# Mutating a minibinder against a DUF6593 protein

The target was a DUF6593 domain-containing protein from Agaricales.

Target sequence: MASVVLLQFGSDPFSFRFEDLQGRPAFTLGIVVNRILASQYPTLVMKLTREAPWSQQYASIMGPSNSFFYFGPRTSPGYIVYGNNPLNLPMSHLMRQERDKSSSRYFTSQSGNNYKWRMSNTRMECMDGRTLLASWDLSSPEDDFHARLTIKPSGLHIVTEIVTTLILNRMAQDLSWQ

Starting minibinder: NKEELEKFLDLAQILAELINRFPPEKQEELFDKILKILVKEAKKNGLSEKEIDEIIAKFNFYYLKGIFQNEERRKRR

Predicted starting complex, target first:
């Protein structure tokens, strides 16, 4: 089975979509709650949708199609609800560092396996030990898309968790989360 | 300390879920009032800004999750 390529359209970290090379929507991210409250702590929720026309092509992709990111105050880390996990997951558990300022952040999948994101200026790599499962690469100025996400066949069964943790790690960089 | 933080985190969840049982027109007012009280009491008990942010995040999460769960149930009918 060949690698799966998804193109990211939209540079807004709170609102974009991934499409396959045939233009089918694969993942859609958008804000579903953005409220300013009297307490001065805006209530921000994002929804990630895994789109059926794309995902139904792959038998290994299962579970709920919607995932929700519930942020803390000032868009700080909060909680995620995704997959078959009945428990609510603190975002910090999906972005662990072995030491401060490391360029690598770790997550544990719903099946209990440990993975990491290795990050550089223009590229992010999701690894299972030394094995590459997925890479996210910023586009060139001449491209009509923002980034390319390439998913190896070995990463497809956790693709929703790959996209979810990609979003978190991009936000951690953009918002300087600790 | 850790014991105090856990008490406030538990309280945040309980209060948020309680607000979800009120009519929608009262929920937003109660959310604002209760959140302000929660933050005030956490400060009085010496909790750090980071700990207070965790309390707020949990309160927001359970409040909003309850709203979405109610909306999902209505859409299925």
């Amino acid at each position: 089975m060949a690698s799966v390529v998804l193109l990211q359209f939209g540079s807004d970290p709170f609102s974009f979509r991934f499409e396959d090379l045939q233009g089918r929507p694969a993942f859609t991210l958008g804000i579903v709650v953005n409220r300013i409250l009297a307490s001065q702590y805006p209530t921000l929720v994002m929804k990630l949708t895994r789109e059926a026309p794309w995902s139904q092509q792959y038998a290994s992709i299962m579970g709920p199609s919607n995932s929700f990111f519930y942020f803390g105050p000032r868009t700080s880390p909060g909680y995620i609800v995704y997959g078959n996990n009945p428990l609510n997951l603190p975002m910090s558990h999906l972005m662990r560092q072995e030491r401060d300022k490391s360029s690598s952040r770790y997550f544990t999948s719903q099946s209990g396996n440990n993975y990491k994101w290795r990050m550089s200026n223009t590229r992010m790599e999701c690894m299972d030990g030394r094995t590459l499962l997925a890479s996210w690469d910023l586009s060139s100025p001449e491209d009509d898309f923002h980034a390319r996400l390439t998913i190896k066949p070995s990463g497809l069964h956790i693709v929703t968790e790959i996209v979810t943790t990609l979003i978190l790690n991009r936000m951690a960089q953009d918002l300087s989360w600790q | 300390n850790k014991e105090e933080l856990e008490k406030f985190l538990d309280l945040a969840q309980i209060l948020a879920e309680l607000i979800n049982r009120f009519p929608p027109e009262k929920q937003e007012e109660l959310f604002d009032k209760i959140l302000k009280i929660l933050v005030k009491e956490a400060k009085k008990n010496g909790l750090s800004e980071k700990e207070i942010d965790e309390i707020i995040a949990k309160f927001n999460f359970y409040y909003l999750k309850g709203i979405f769960q109610n909306e999902e149930r209505r859409k299925r009918r």

All structures and outcomes here were computed by a prediction model, and none was measured in a lab.

Step 1. In the binder's third helix, Ala57Phe replaced a residue that only grazed target Gly72, Pro73, Pro77, Gly78 and Tyr79. Predicted binding improved, and the mutation entered the running best. The binder shifted, and Phe57 packed against target Gly72, Pro73 and Tyr79, probably filling space that a methyl group could not.

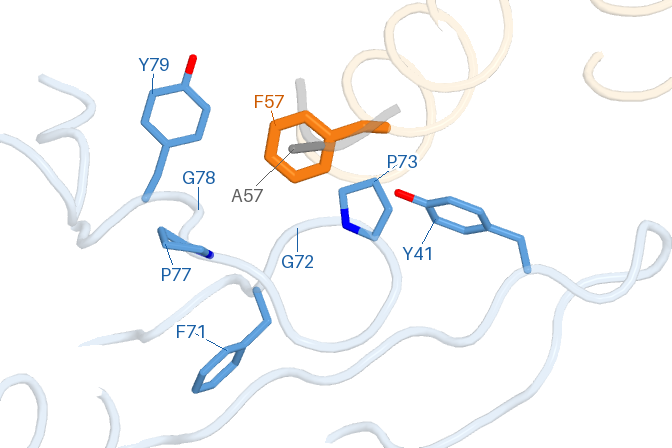
Ala57Phe is shown near target Gly72, Pro73 and Tyr79, with the old side chain gray, the new one orange and target residues blue. The close-ups each come from a single predicted structure, whose polar contacts are dashed; a bond that most other predictions lack is treated as absent in the text.

Step 2. Glu28Asp and Gln69Glu were examined together. Glu28, in the second helix, had formed a salt bridge with target Arg35, while Gln69 had hydrogen-bonded to the backbone of target Asn84 and Asn85. Modelled binding was diminished, and the running best stood. Both interactions vanished, perhaps because aspartate has less reach and glutamate lacks glutamine's hydrogen-bond donor.

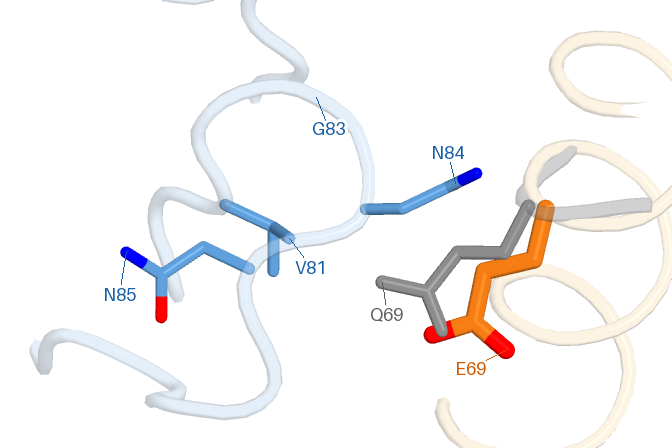
Gln69Glu is shown with target Gly83, Asn84 and Asn85.

Step 3. Phe61Trp came with Arg76Tyr. Phe61 had rested against target Tyr70, Tyr79, Val81 and Asn88, while Arg76, in the binder's tail, had brushed target Pro64 and Ser65. Scoring suggested far poorer predicted binding, and both were dropped. The model could not place the binder reliably. Tryptophan may have been too bulky, though its effect was not isolated.

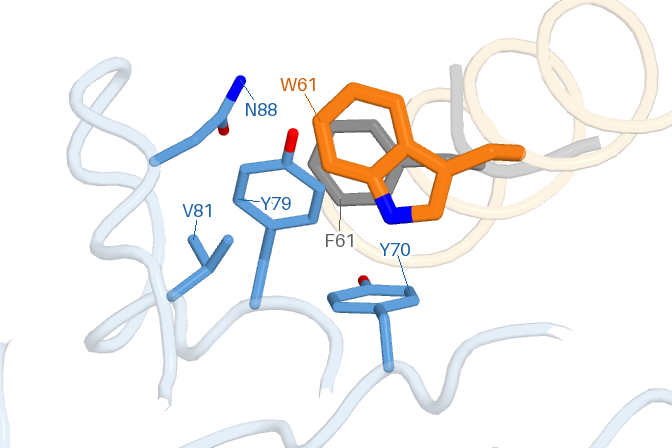
Phe61Trp is shown with target Tyr70, Tyr79, Val81 and Asn88.

Step 4. Phe61Asn alone replaced the ring lying against that same target patch. Predicted binding worsened greatly, so Phe61 stayed. Again no dependable binding position emerged. A small polar amide probably could not replace the ring's nonpolar packing on target Tyr70, Tyr79 and Val81.

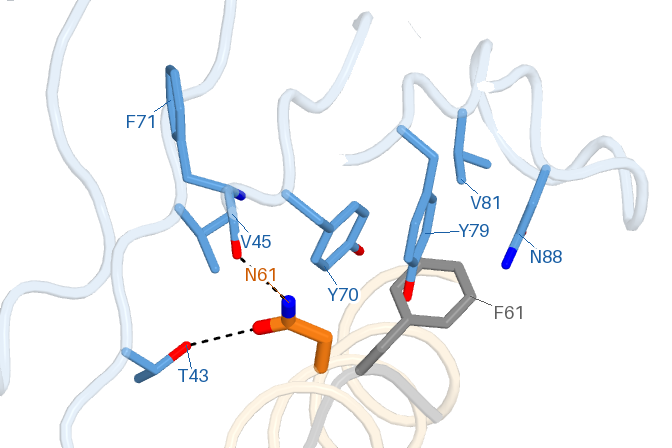
Phe61Asn is shown with target Tyr70, Tyr79, Val81 and Asn88.

Step 5. Phe57Leu and Arg76His changed the ring on target Gly72, Pro73 and Tyr79 and the lightly engaged tail residue. Computed binding was diminished, and neither was kept. The binder shifted, Leu57 touched target Gly78 in place of Pro73, and His76 found no lasting partner. Aromatic rings pack well against proline, so losing that pairing may have contributed.

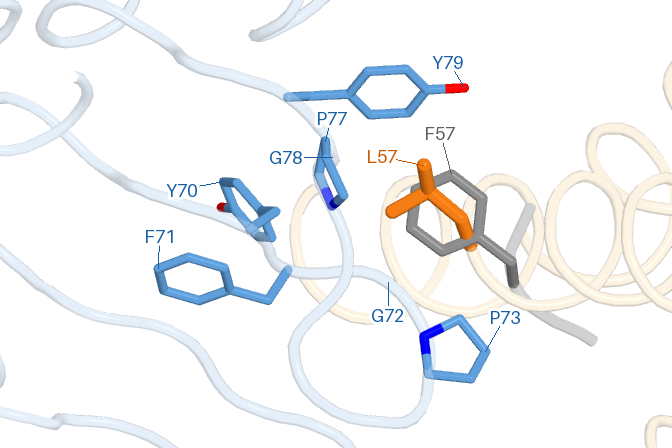
Phe57Leu is shown with target Gly72, Pro73, Gly78 and Tyr79.

Step 6. Phe31Tyr and Ile56Ala altered residues that had packed on target Leu37 and Tyr41, respectively. The prediction suggested roughly unchanged binding, and the running best was retained. Tyr31 only skimmed target Arg35, but Ala56 still met target Tyr41. Binder Val39 and Ile52 joined it there, possibly compensating for the smaller side chain.

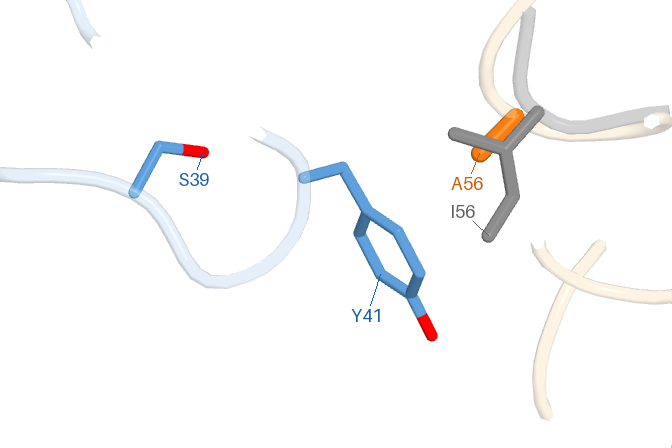
Ile56Ala is shown with target Ser39 and Tyr41.

Step 7. Phe31Met, Asp53Gly, Phe68Tyr and Glu72Gln arrived together. Phe31 had touched target Leu37, and Asp53 had paired with target Arg74. Binder Phe68 had lain against target Val32, Val33, Phe68 and Tyr70, and Glu72 had hydrogen-bonded to target Asn66. Predicted binding worsened sharply, and all were discarded. Met31 kept its contact, but the salt bridge, the hydrogen bond and position 68's packing on target Tyr70 disappeared. Any of these losses could have mattered.

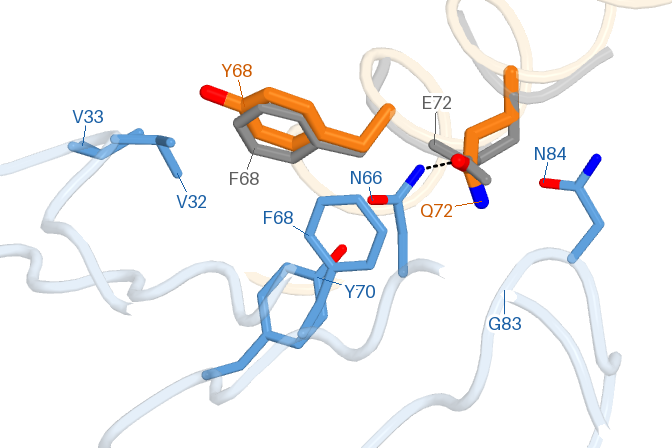
Phe68Tyr and Glu72Gln are shown with target Val32, Val33, Asn66, Phe68 and Tyr70.

Step 8. Glu54Trp and Leu64Tyr were examined in the third helix. Glu54 had lacked a stable partner, and Leu64 had packed on target Val33 and Tyr70. Modelled binding was enhanced, and both joined the running best. Trp54 settled against target Pro73, while Tyr64 packed on target Val33 and Thr43 and hydrogen-bonded to Arg35. Together these gains apparently outweighed the loss of binder Glu28's salt bridge and of packing on target Leu37.

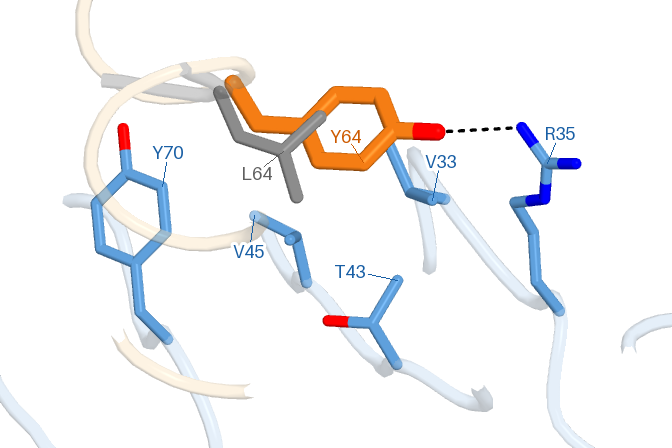
Leu64Tyr is shown with target Val33, Arg35, Thr43 and Tyr70.

Step 9. Asp32Leu, Phe57Leu, Gln69Glu and Glu72Ser were combined. The old residues had supplied, respectively, a salt bridge to target Arg35, packing around target Pro73, hydrogen bonds to the target's Gly83–Asn85 backbone and a hydrogen bond to target Asn66. Scoring suggested much poorer predicted binding, and none was kept. Leu32, Glu69 and Ser72 had no persistent contacts, and both Leu57 and binder Trp54 missed target Pro73. The cost was probably shared.

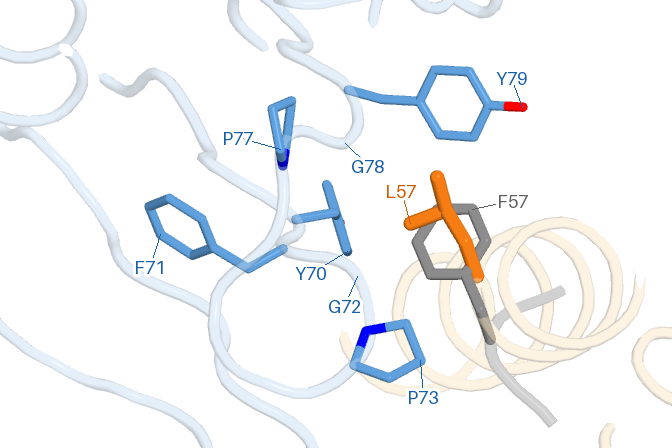
Phe57Leu is shown with target Gly72, Pro73, Gly78 and Tyr79.

Step 10. Glu29Lys reversed the charge of a second-helix residue with no steady hold on the target. Predicted binding held about level, and the running best stayed. Lys29 found no partner either, which probably explained the tolerance.

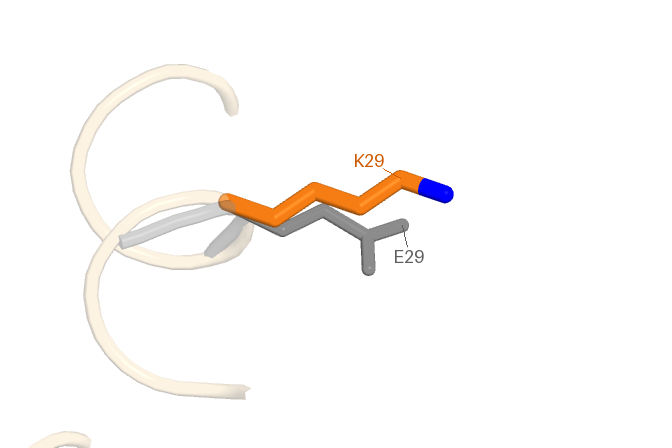
Glu29Lys is shown, with no target residue close enough to draw.

Step 11. Tyr64Val and Glu72His replaced residues that had hydrogen-bonded to target Arg35 and Asn66, respectively. Computed binding was greatly diminished, and both were dropped. Val64 packed on target Val33 and Tyr70 but had no hydroxyl to offer Arg35. His72 bonded to target Asn84, leaving Asn66, Phe68 and Gly83. Packing on target Tyr41 also thinned, so several losses may have added up.

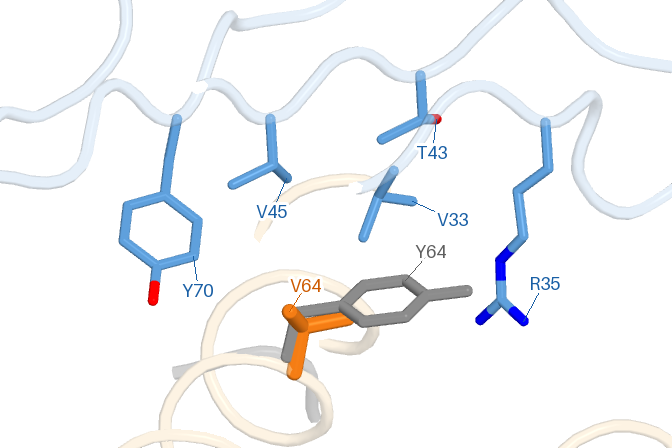
Tyr64Val is shown with target Val33, Arg35, Thr43 and Tyr70.

Step 12. Phe31Ile, Lys58Glu, Phe61Ile and Tyr62Phe came together. Phe31 had grazed target Arg35, Phe61 had occupied its usual patch, and Lys58 and Tyr62 had hydrogen-bonded to target Tyr79 and Asn88, respectively. The model suggested poorer binding, leaving the running best unchanged. Both hydrogen bonds went, and Ile31 only brushed target Leu37. Ile61 lost target Val81 but kept the rest of the patch, hinting that a nonpolar substitute could partly fill in.

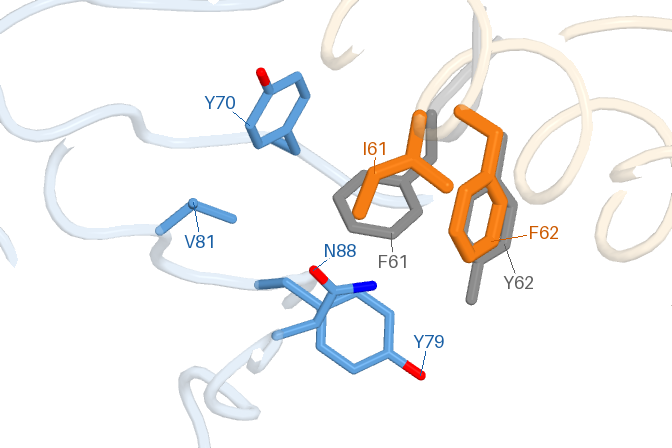
Phe61Ile and Tyr62Phe are shown with target Tyr70, Tyr79, Val81 and Asn88.

Step 13. Tyr62Leu and Glu72Arg changed the hydrogen-bond partners of target Asn88 and Asn66. Predicted binding worsened markedly, and neither was retained. Leu62 made no lasting contact, and Arg72 merely grazed target Asn84. Leucine cannot hydrogen-bond through its side chain, and the long, positive arginine may have fitted glutamate's site badly.

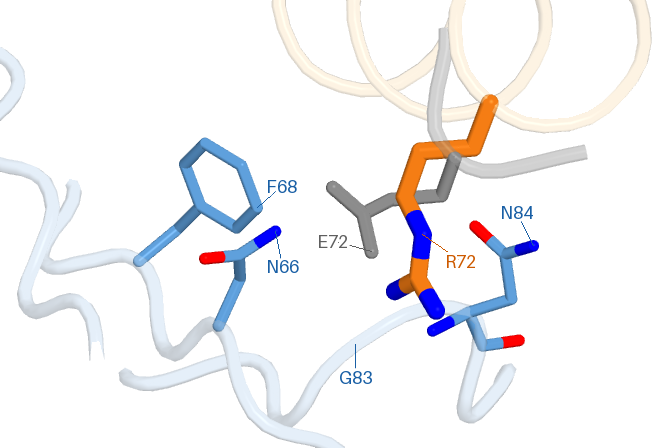
Glu72Arg is shown with target Asn66, Phe68, Gly83 and Asn84.

Step 14. Phe61Gln was examined with Lys65Trp. Beside Phe61's patch, Lys65 had packed on target Tyr70 and Val81 and hydrogen-bonded to target Asn88 and the Pro86 backbone. Modelled binding was severely diminished, and both were discarded. No trustworthy complex was obtained. This echoed the polar substitution in step 4, although replacing the lysine could also have hurt.

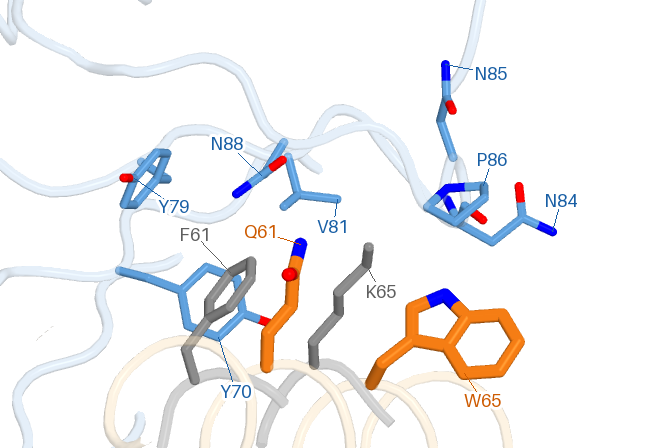
Phe61Gln and Lys65Trp are shown with target Tyr70, Val81, Pro86 and Asn88.

Step 15. Arg21Leu, Phe31Tyr, Leu35Gly and Lys75Glu were combined. Arg21, in the first helix, had lacked a steady contact, Phe31 had skimmed target Arg35, Leu35 had packed on target Tyr41, and Lys75 had sat near target Lys47. Scoring suggested better predicted binding, and all were carried forward. Tyr31 packed on target Arg35 and Leu37, and binder Glu28 regained its salt bridge. Leu21 stayed unengaged, while Gly35 and Glu75 only brushed target Leu37 and Asn66, respectively. Relief of charge repulsion may have helped, but no mutation could be credited alone, and Phe31Tyr had brought no gain in step 6's combination.

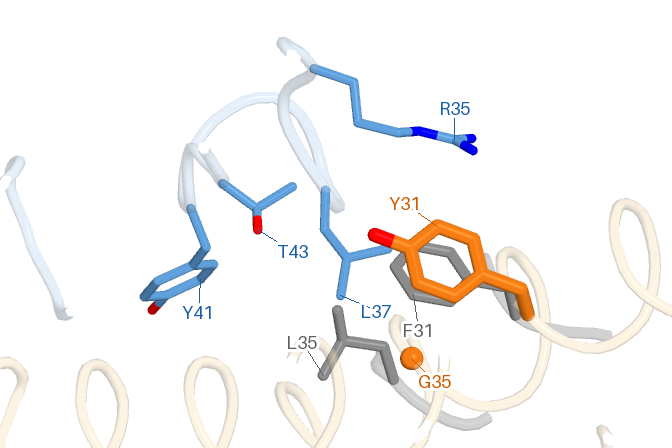
Phe31Tyr and Leu35Gly are shown with target Arg35, Leu37 and Tyr41.

The best design overall carried Arg21Leu, Phe31Tyr, Leu35Gly, Glu54Trp, Ala57Phe, Leu64Tyr and Lys75Glu. It was predicted to bind far better than the start, with a confidently modelled interface.

Final minibinder: NKEELEKFLDLAQILAELINLFPPEKQEELYDKIGKILVKEAKKNGLSEKEIDWIIFKFNFYYYKGIFQNEERRERR

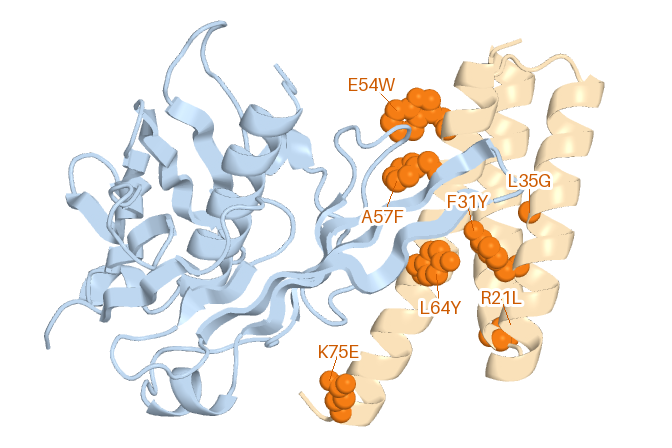
The final complex is shown with the target pale blue, the binder pale orange and side chains that differ from the start as orange spheres.

The predictions favored a binder whose third helix laid aromatic rings along the target's strands and adjoining loops. The clearest cases were Phe61 on target Tyr70, Tyr79 and Val81, and Phe57 on target Gly72, Pro73 and Tyr79. Evidence from combined mutations also supported Trp54 on target Pro73, Tyr64 reaching target Arg35, and Phe68 against target Val32, Val33 and Tyr70.

Around those rings, the predictions favored keeping specific polar partners: Lys65 for target Pro86 and Asn88, Gln69 for the target's Gly83–Asn85 backbone, Glu72 for target Asn66, and acidic residues at 28 and 53 for target Arg35 and Arg74. They argued against a polar residue at binder position 61 and, less directly, against tryptophan there, leucine at 57, glutamate at 69 or a positive charge at 75. Every design that replaced Glu72 was predicted to bind far worse, though each carried other mutations too.